Scientist: The target is the Replication protein A C-terminal domain-containing protein from Salicola phage SCTP-2.

Target sequence: MTNETTQTQTQTVTATRRGRPLSTKGRKARNAVLRILNSEQGTQGVTAKDIARQGKMSATAVRNRLNALERAGKVVKVGVRKSDGKGRPQAVYVKA

Starting binder: MSEEERRERRRGRRIIRISIRFLEEGGPPPGTAKPLRRLAEMLLGRERARRALRGVPKDPHAPIPPEEYLRILRRLLREAQ

The predicted pose of the binder on its target:
Amino acid sequence: MTNETTQTQTQTVTATRRGRPLSTKGRKARNAVLRILNSEQGTQGVTAKDIARQGKMSATAVRNRLNALERAGKVVKVGVRKSDGKGRPQAVYVKA
Amino acid sequence: MSEEERRERRRGRRIIRISIRFLEEGGPPPGTAKPLRRLAEMLLGRERARRALRGVPKDPHAPIPPEEYLRILRRLLREAQ
């Protein structure tokens, strides 16, 4: 009877997008973030702003990748650092 | 304990020391319970971390005052000795 439900899951994937794989652009951004975290600079702690500058990415994209990595347990927020002294303090991350 | 577990604890100690340094230097905004729980688990394992963090809010987003956050980090290091 509810065979049309099929029609639904199909469109479908909307409800199952939780945990979906990153797009190619998203994967490249994640890899760039991880590369910087693995560098010598990254072992001492970096902010999203540091990563964005070094990787030539938007800070928003970096924050999104860092949030996902933190949710996955792959990075840890270890403190805060004032950036340039102009803006509000930035979270500092290291690889877990 | 296993070699991997020893490595994990060493990593946890190093990360917590970095965090303490930044908190002392930066005059930080309040931290939240989520990163504390993660660090405690790395350092002590899940069971001991749960015990060490009694009294810390279970809500992962609950703010923790900077002085308390720092005090908890220092306590975690002592617990790992």

Colleague: Every structure and binding effect we discuss is computed, not measured.

Scientist: Quick sanity check on the binder's serine 19 to alanine: gain, loss, or wash?

Colleague: A predicted gain, so it carries forward. The starting binder has no reliable placement, whereas this mutant docks with Ala19, in its first helix, against the target's Val78. Removing a hydroxyl probably suits that greasy neighbor, and alanine also favors helices.

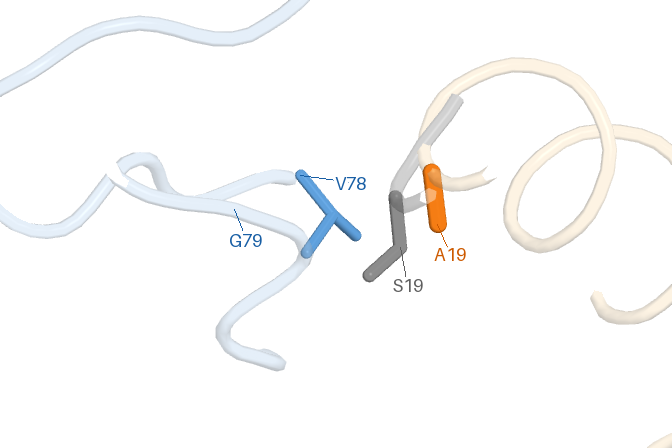
Serine 19 to alanine near Val78 and Gly79, with the old side chain gray, the new one orange and target residues blue. Throughout, dashed lines are the polar contacts of just the one model drawn; the description keeps to bonds found in a majority of the models.

Scientist: After alanine 19 to leucine and proline 30 to methionine, how well does this binder bind?

Colleague: Probably far less well, and the model can no longer place it reliably. Ala19 had rested on the target's Val78, and the loop residue Pro30 on Val78 and Gly79. Either larger side chain might crowd that strand; this mutant can't tell us which.

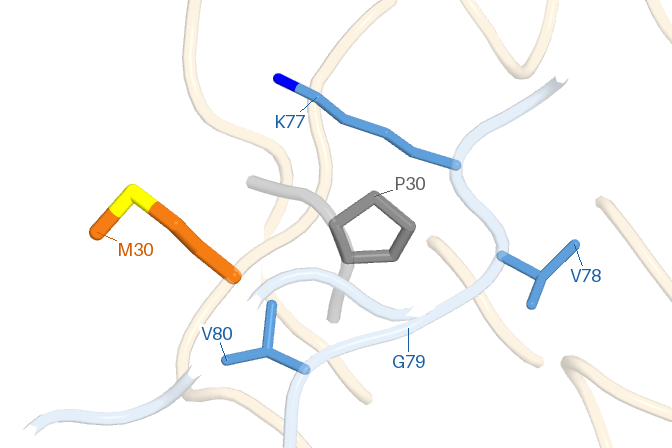
Proline 30 to methionine, overlaid on the earlier pose, near target residues Lys77 through Val80.

Scientist: Verdict on glycine 27 to tyrosine?

Colleague: Strongly beneficial in the prediction, making this the best design so far. In the binder's loop, Gly27 only grazes the target's Val80, while Tyr27 lies against Arg81. An aromatic ring is a good partner for arginine's flat, charged end, which may explain the gain.

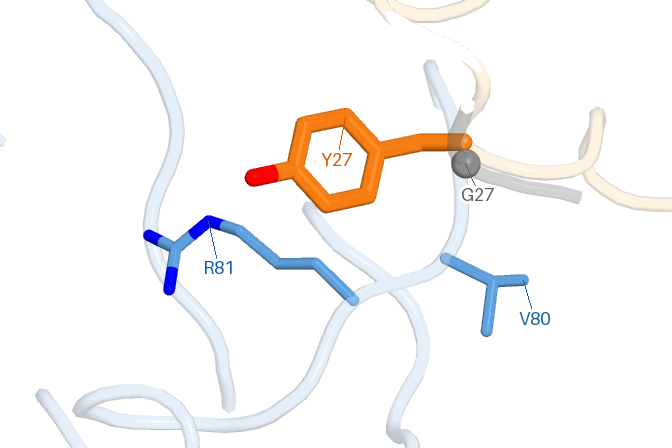
Glycine 27 to tyrosine beside the target's Val80 and Arg81.

Scientist: Quick check on isoleucine 15 to threonine: gain, loss, or wash?

Colleague: A predicted loss. From the first helix, Ile15 covers the target's Val94 and Ala96; Thr15 keeps only Val94. The binder's Arg11 gains a hydrogen bond to the Ala96 backbone, but that apparently doesn't offset putting a smaller, polar residue on a nonpolar patch.

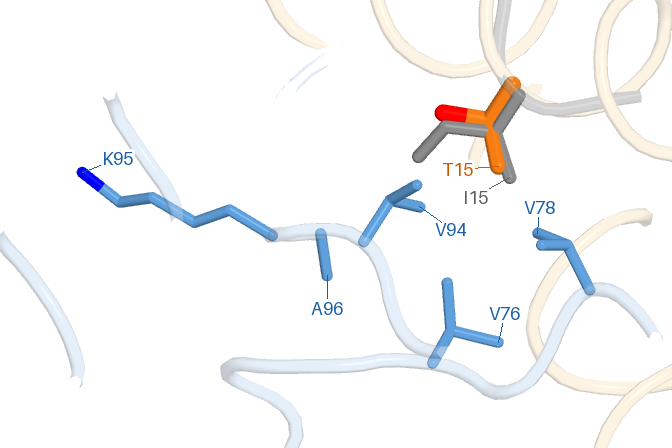
Isoleucine 15 to threonine near the target's Val76, Val78, Val94 and Ala96.

Scientist: With proline 30 to methionine alone, how well does it bind?

Colleague: Far less well, the model suggests. Pro30 sits along the target's Lys77, Val78 and Gly79, and with methionine there is no dependable docking. This replacement is therefore damaging by itself, perhaps because proline's ring both shapes the loop and fits the strand.

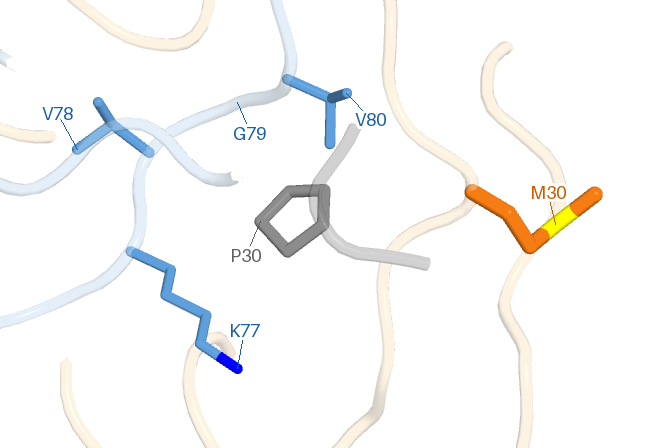
Proline 30 to methionine, superimposed on the earlier pose, beside the target's Lys77, Val78 and Gly79.

Scientist: Verdict on isoleucine 15 to methionine?

Colleague: Predicted to be very detrimental. Met15 keeps the target's Val94 and Ala96 and adds Val78 and Lys95, while the binder's Ile18 reaches Gln44 and Arg38 reaches Val76. However, the binder's Arg21 loses its hydrogen bond to Gln44. The longer chain may shift the helix, so touching more residues needn't mean fitting better.

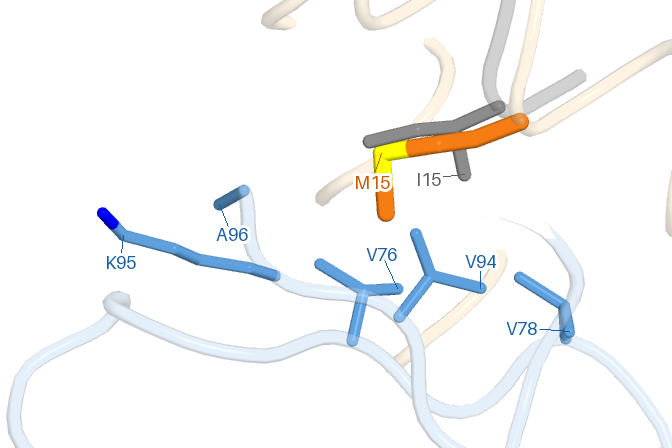
Isoleucine 15 to methionine near the target's Val78, Val94, Lys95 and Ala96.

Scientist: Arginine 11 to glutamate with proline 30 to leucine: gain, loss, or wash?

Colleague: A large predicted loss. Position 11, in the first helix, trades a faint touch on the target's Ala96 for one on Lys95, and the binder's Arg14 gains a hydrogen bond to the Lys95 backbone. Leu30 retains Lys77 but gives up Val78 and Gly79. I suspect the missing proline, though the charge reversal could contribute.

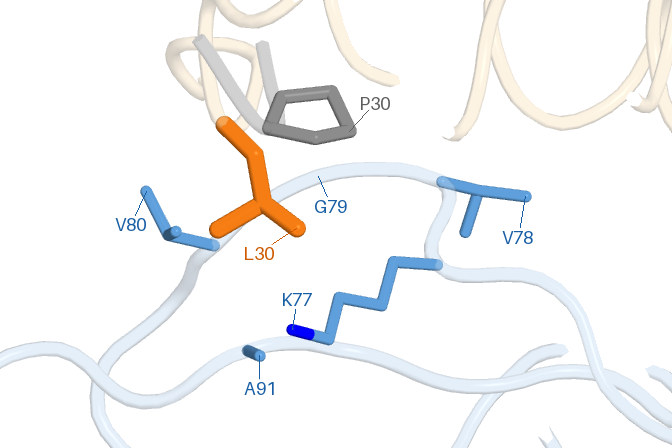
Proline 30 to leucine beside target residues Lys77 through Val80.

Scientist: After proline 28 to alanine and leucine 39 to phenylalanine, how well does it bind?

Colleague: Probably much less well. In the loop, Ala28 preserves the backbone hydrogen bond with the target's Val80 but loses proline's snug contact there. In the second helix, Phe39 adds Val78 to leucine's contact with Val76. The binder's Arg11, Arg14 and Ile15 gain contacts, while Pro35 leaves the target's Lys77. A looser loop or a bulky ring could be responsible.

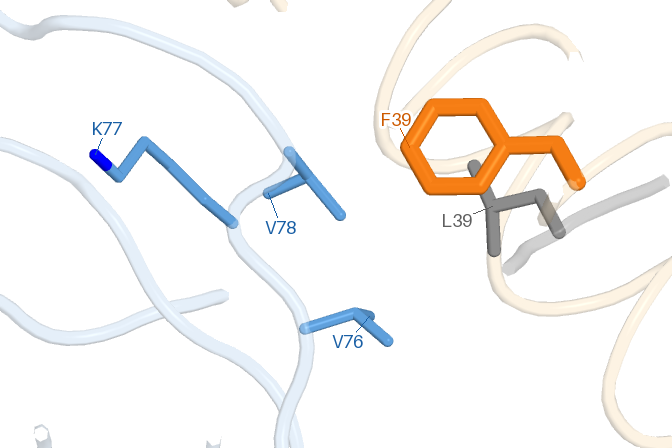
Leucine 39 to phenylalanine near the target's Val76, Lys77 and Val78.

Scientist: Verdict on proline 35 to glycine?

Colleague: Detrimental, by prediction. Pro35, in the second helix, leans on the target's Lys77, and glycine makes no lasting contact. Although the binder's Arg11 settles against Ala96, its Pro28 loses the hydrogen bond with Val80 and Leu39 leaves Val76. Proline may help hold this whole region in position.

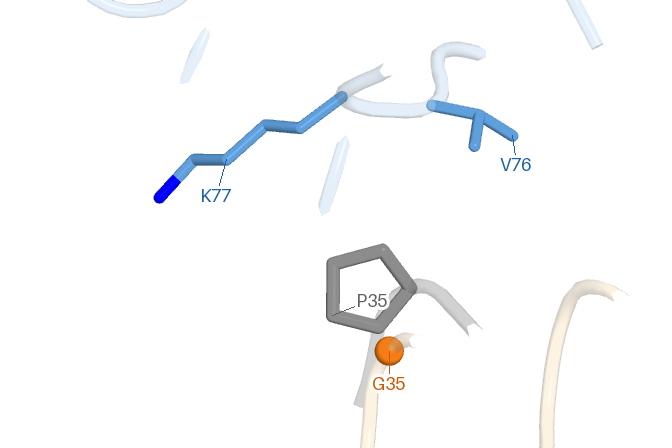
Proline 35 to glycine beside the target's Val76 and Lys77.

Scientist: Sanity check on isoleucine 18 to glutamate plus proline 35 to phenylalanine: gain, loss, or wash?

Colleague: A heavy computed loss, with no trustworthy placement. Ile18, in the first helix, had met the target's Val78, and Pro35 its Lys77. Burying a charge against valine is usually costly, and phenylalanine is much bulkier than proline, but their effects can't be separated here.

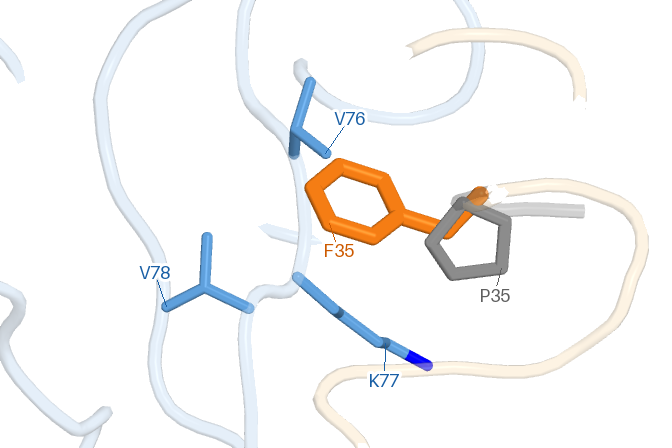
Proline 35 to phenylalanine, overlaid on the earlier pose, near the target's Val76, Lys77 and Val78.

Scientist: After alanine 19 to leucine and proline 30 to lysine, how well does it bind?

Colleague: Far less well is the expectation. Leu19 still meets the target's Val78, but Lys30 lets go of the strand. The binder's Tyr27 moves from Arg81 to Val80, taking over Pro28's backbone hydrogen bond. Its Arg21 loses Gln44, while Arg11 gains Ala96. The loop seems to slip, though leucine's share of the damage is unknown.

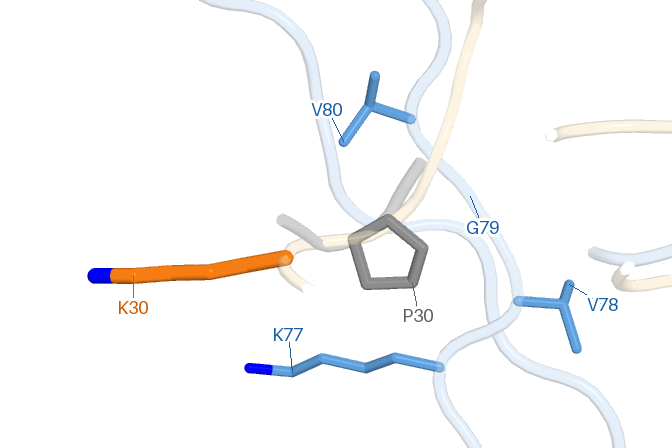
Proline 30 to lysine beside target residues Lys77 through Val80.

Scientist: Verdict on methionine 42 to isoleucine?

Colleague: Neutral in the prediction, so methionine stays. Ile42, in the second helix, keeps the contact with the target's Ala96 and adds Val76. The binder's Arg11 also rests on Ala96 and hydrogen bonds to its backbone. These additions bring no clear benefit; either hydrophobic side chain seems adequate.

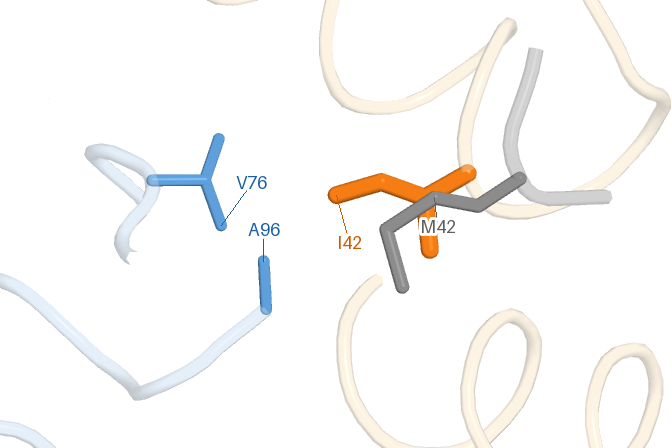
Methionine 42 to isoleucine near the target's Val76 and Ala96.

Scientist: Proline 30 to tyrosine: gain, loss, or wash?

Colleague: A large modelled loss. Tyr30 touches the target's Gly79 but abandons Lys77 and Val78, and a new contact between the binder's Arg11 and Ala96 doesn't rescue it. A big aromatic ring apparently can't reproduce proline's compact fit.

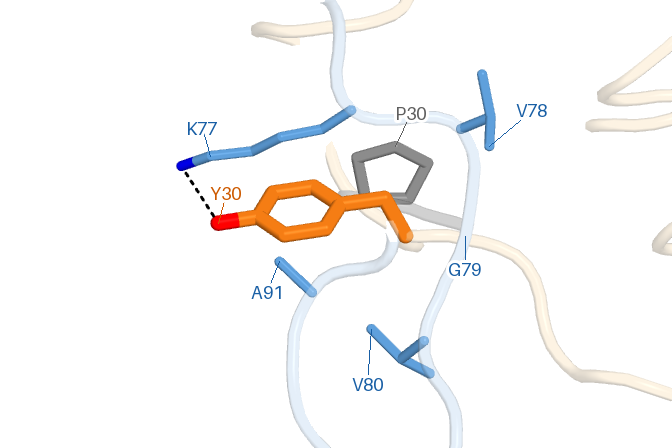
Proline 30 to tyrosine beside target residues Lys77 through Val80.

Scientist: After isoleucine 15 to aspartate, how well does it bind?

Colleague: Probably far less well. The binder docks differently, with Asp15 against the target's Val76 instead of Val94 and Ala96. That nonpolar patch likely offers too little compensation for stripping water from a carboxylate.

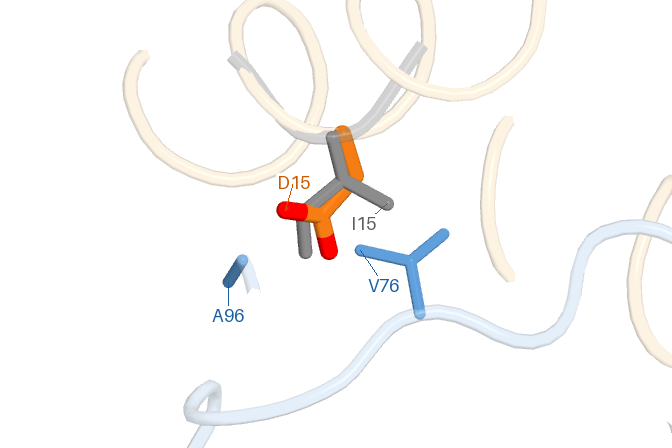
Isoleucine 15 to aspartate, with the old binder overlaid on the new pose, near the target's Val76 and Ala96.

Scientist: Verdict on arginine 11 to histidine with isoleucine 15 to valine?

Colleague: Computed as neutral, and neither is kept. His11 hydrogen bonds to the target's Lys95 backbone, where arginine merely brushed Ala96. Val15 holds Val94 but loses Ala96, and the binder's Arg38 reaches Val76. Valine is threonine's size and this mutant fares better than that one, suggesting that nonpolar character matters, although histidine may be compensating.

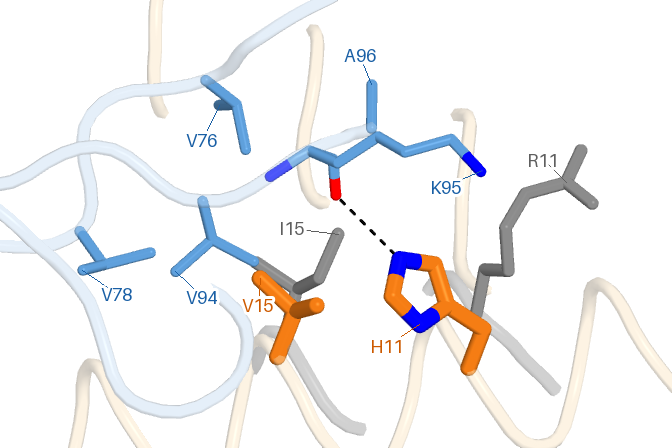
Isoleucine 15 to valine and arginine 11 to histidine near the target's Val94, Lys95 and Ala96.

Scientist: Quick check on lysine 34 to asparagine with aspartate 59 to glutamate: gain, loss, or wash?

Colleague: A predicted gain, and both join the best design so far. Neither position 34, in the second helix, nor position 59, in a loop, contacts the target steadily before or after. The binder's Ile15 now also reaches the target's Val76, but the contacts don't reveal why, or which replacement helps.

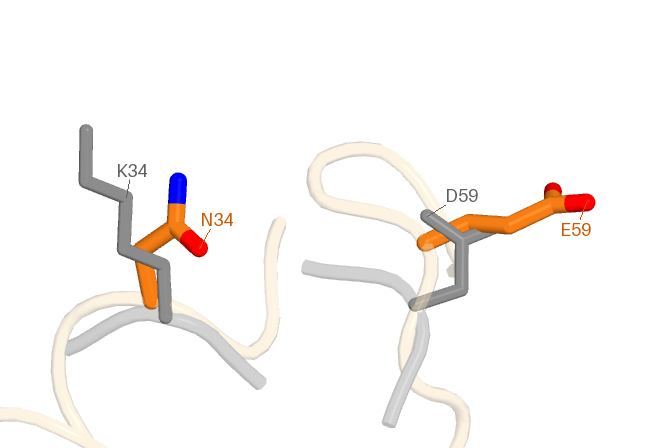
Lysine 34 to asparagine and aspartate 59 to glutamate, with no target residue close enough to draw.

Scientist: After alanine 19 to proline and proline 30 to tyrosine, how well does it bind?

Colleague: Probably much less well, and its placement becomes uncertain. Ala19 had touched the target's Val78, and Pro30 the stretch from Lys77 to Gly79. Tyr30 was already damaging alone, and proline within the first helix could add a kink.

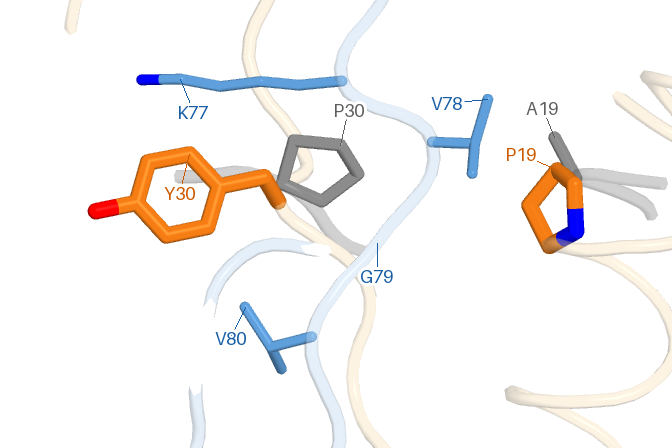
Proline 30 to tyrosine and alanine 19 to proline, laid over the earlier pose, near target residues Lys77 through Val80.

Scientist: Verdict on proline 29 to alanine with proline 35 to alanine?

Colleague: Predicted to be detrimental. In the loop, Ala29 presses on the target's Val80, which proline only skimmed, while Ala35 just grazes Val76 and Lys77. The binder's Phe22 and Tyr27 gain Val80, and Arg14 hydrogen bonds to the target's Thr43 backbone. But Tyr27 leaves Arg81, and Pro28 loses its hold on Val80, hydrogen bond included. Removing either proline might unsettle the loop.

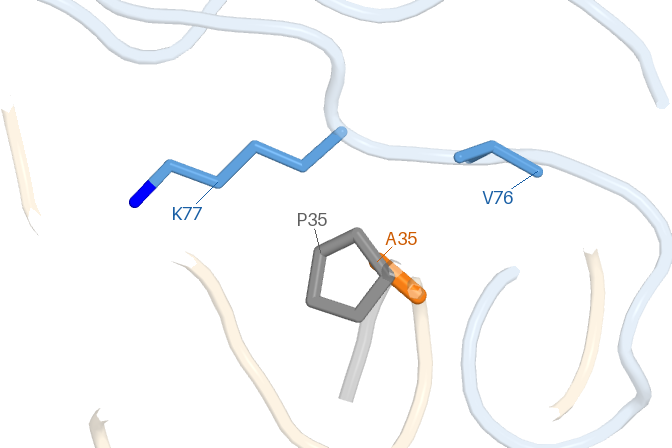
Proline 35 to alanine beside the target's Val76 and Lys77.

Scientist: Isoleucine 15 to glutamate: gain, loss, or wash?

Colleague: A large predicted loss. Ile15 lies among the target's Val76, Val94 and Ala96, and with glutamate no convincing docking remains. As with aspartate, a charge seems poorly suited to this hydrophobic spot.

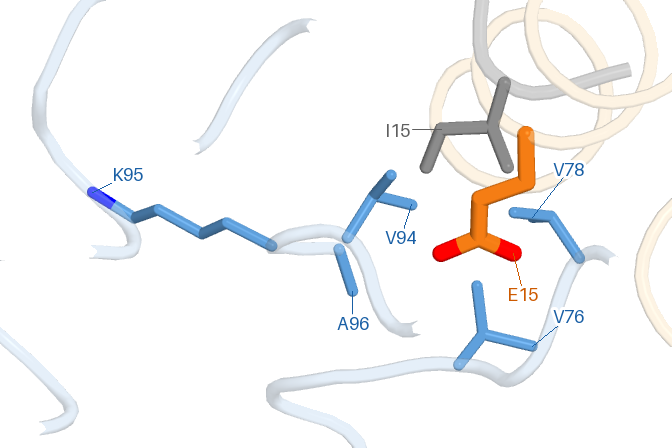
Isoleucine 15 to glutamate near the target's Val76, Val94 and Ala96.

Scientist: Which design comes out best overall?

Colleague: The one combining serine 19 to alanine, glycine 27 to tyrosine, lysine 34 to asparagine and aspartate 59 to glutamate. It is predicted to bind far better than the start, with a confidently modelled interface.

Final binder: MSEEERRERRRGRRIIRIAIRFLEEGYPPPGTANPLRRLAEMLLGRERARRALRGVPKEPHAPIPPEEYLRILRRLLREAQ

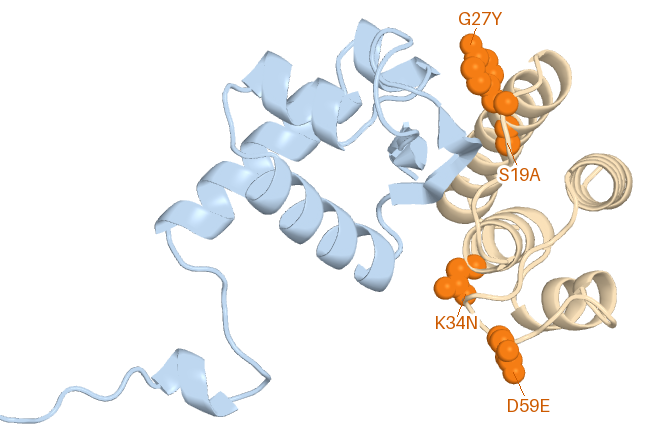
The whole final complex, with the target pale blue, the binder pale orange and side chains that differ from the start as orange spheres.

Scientist: What does this target want from a binder?

Colleague: The predictions favor nonpolar coverage of its valine-rich strands. The binder's first helix supplies Ile15 against the target's Val76, Val94 and Ala96, Ile18 and Ala19 against Val78, and Phe22 against Val78, Arg81 and Val92. Its second helix puts Leu39 on Val76 and methionine or isoleucine 42 on Ala96.

They also favor an aromatic Tyr27 against the target's Arg81, and prolines along the strand: Pro28 at Val80, with a backbone hydrogen bond, Pro30 over Lys77 to Gly79, and Pro35 at Lys77. The binder's Arg21 and Arg38 add hydrogen bonds to the target's Gln44 and Gly73 backbone, respectively, though neither is tested by replacement.

On these predictions, keep position 15 branched and hydrophobic, avoiding polar, acidic or longer side chains. Avoid replacing Pro30 or Pro35, and be wary of extra contacts that come at the expense of the established ones with the target's Gln44, Val80 or Arg81.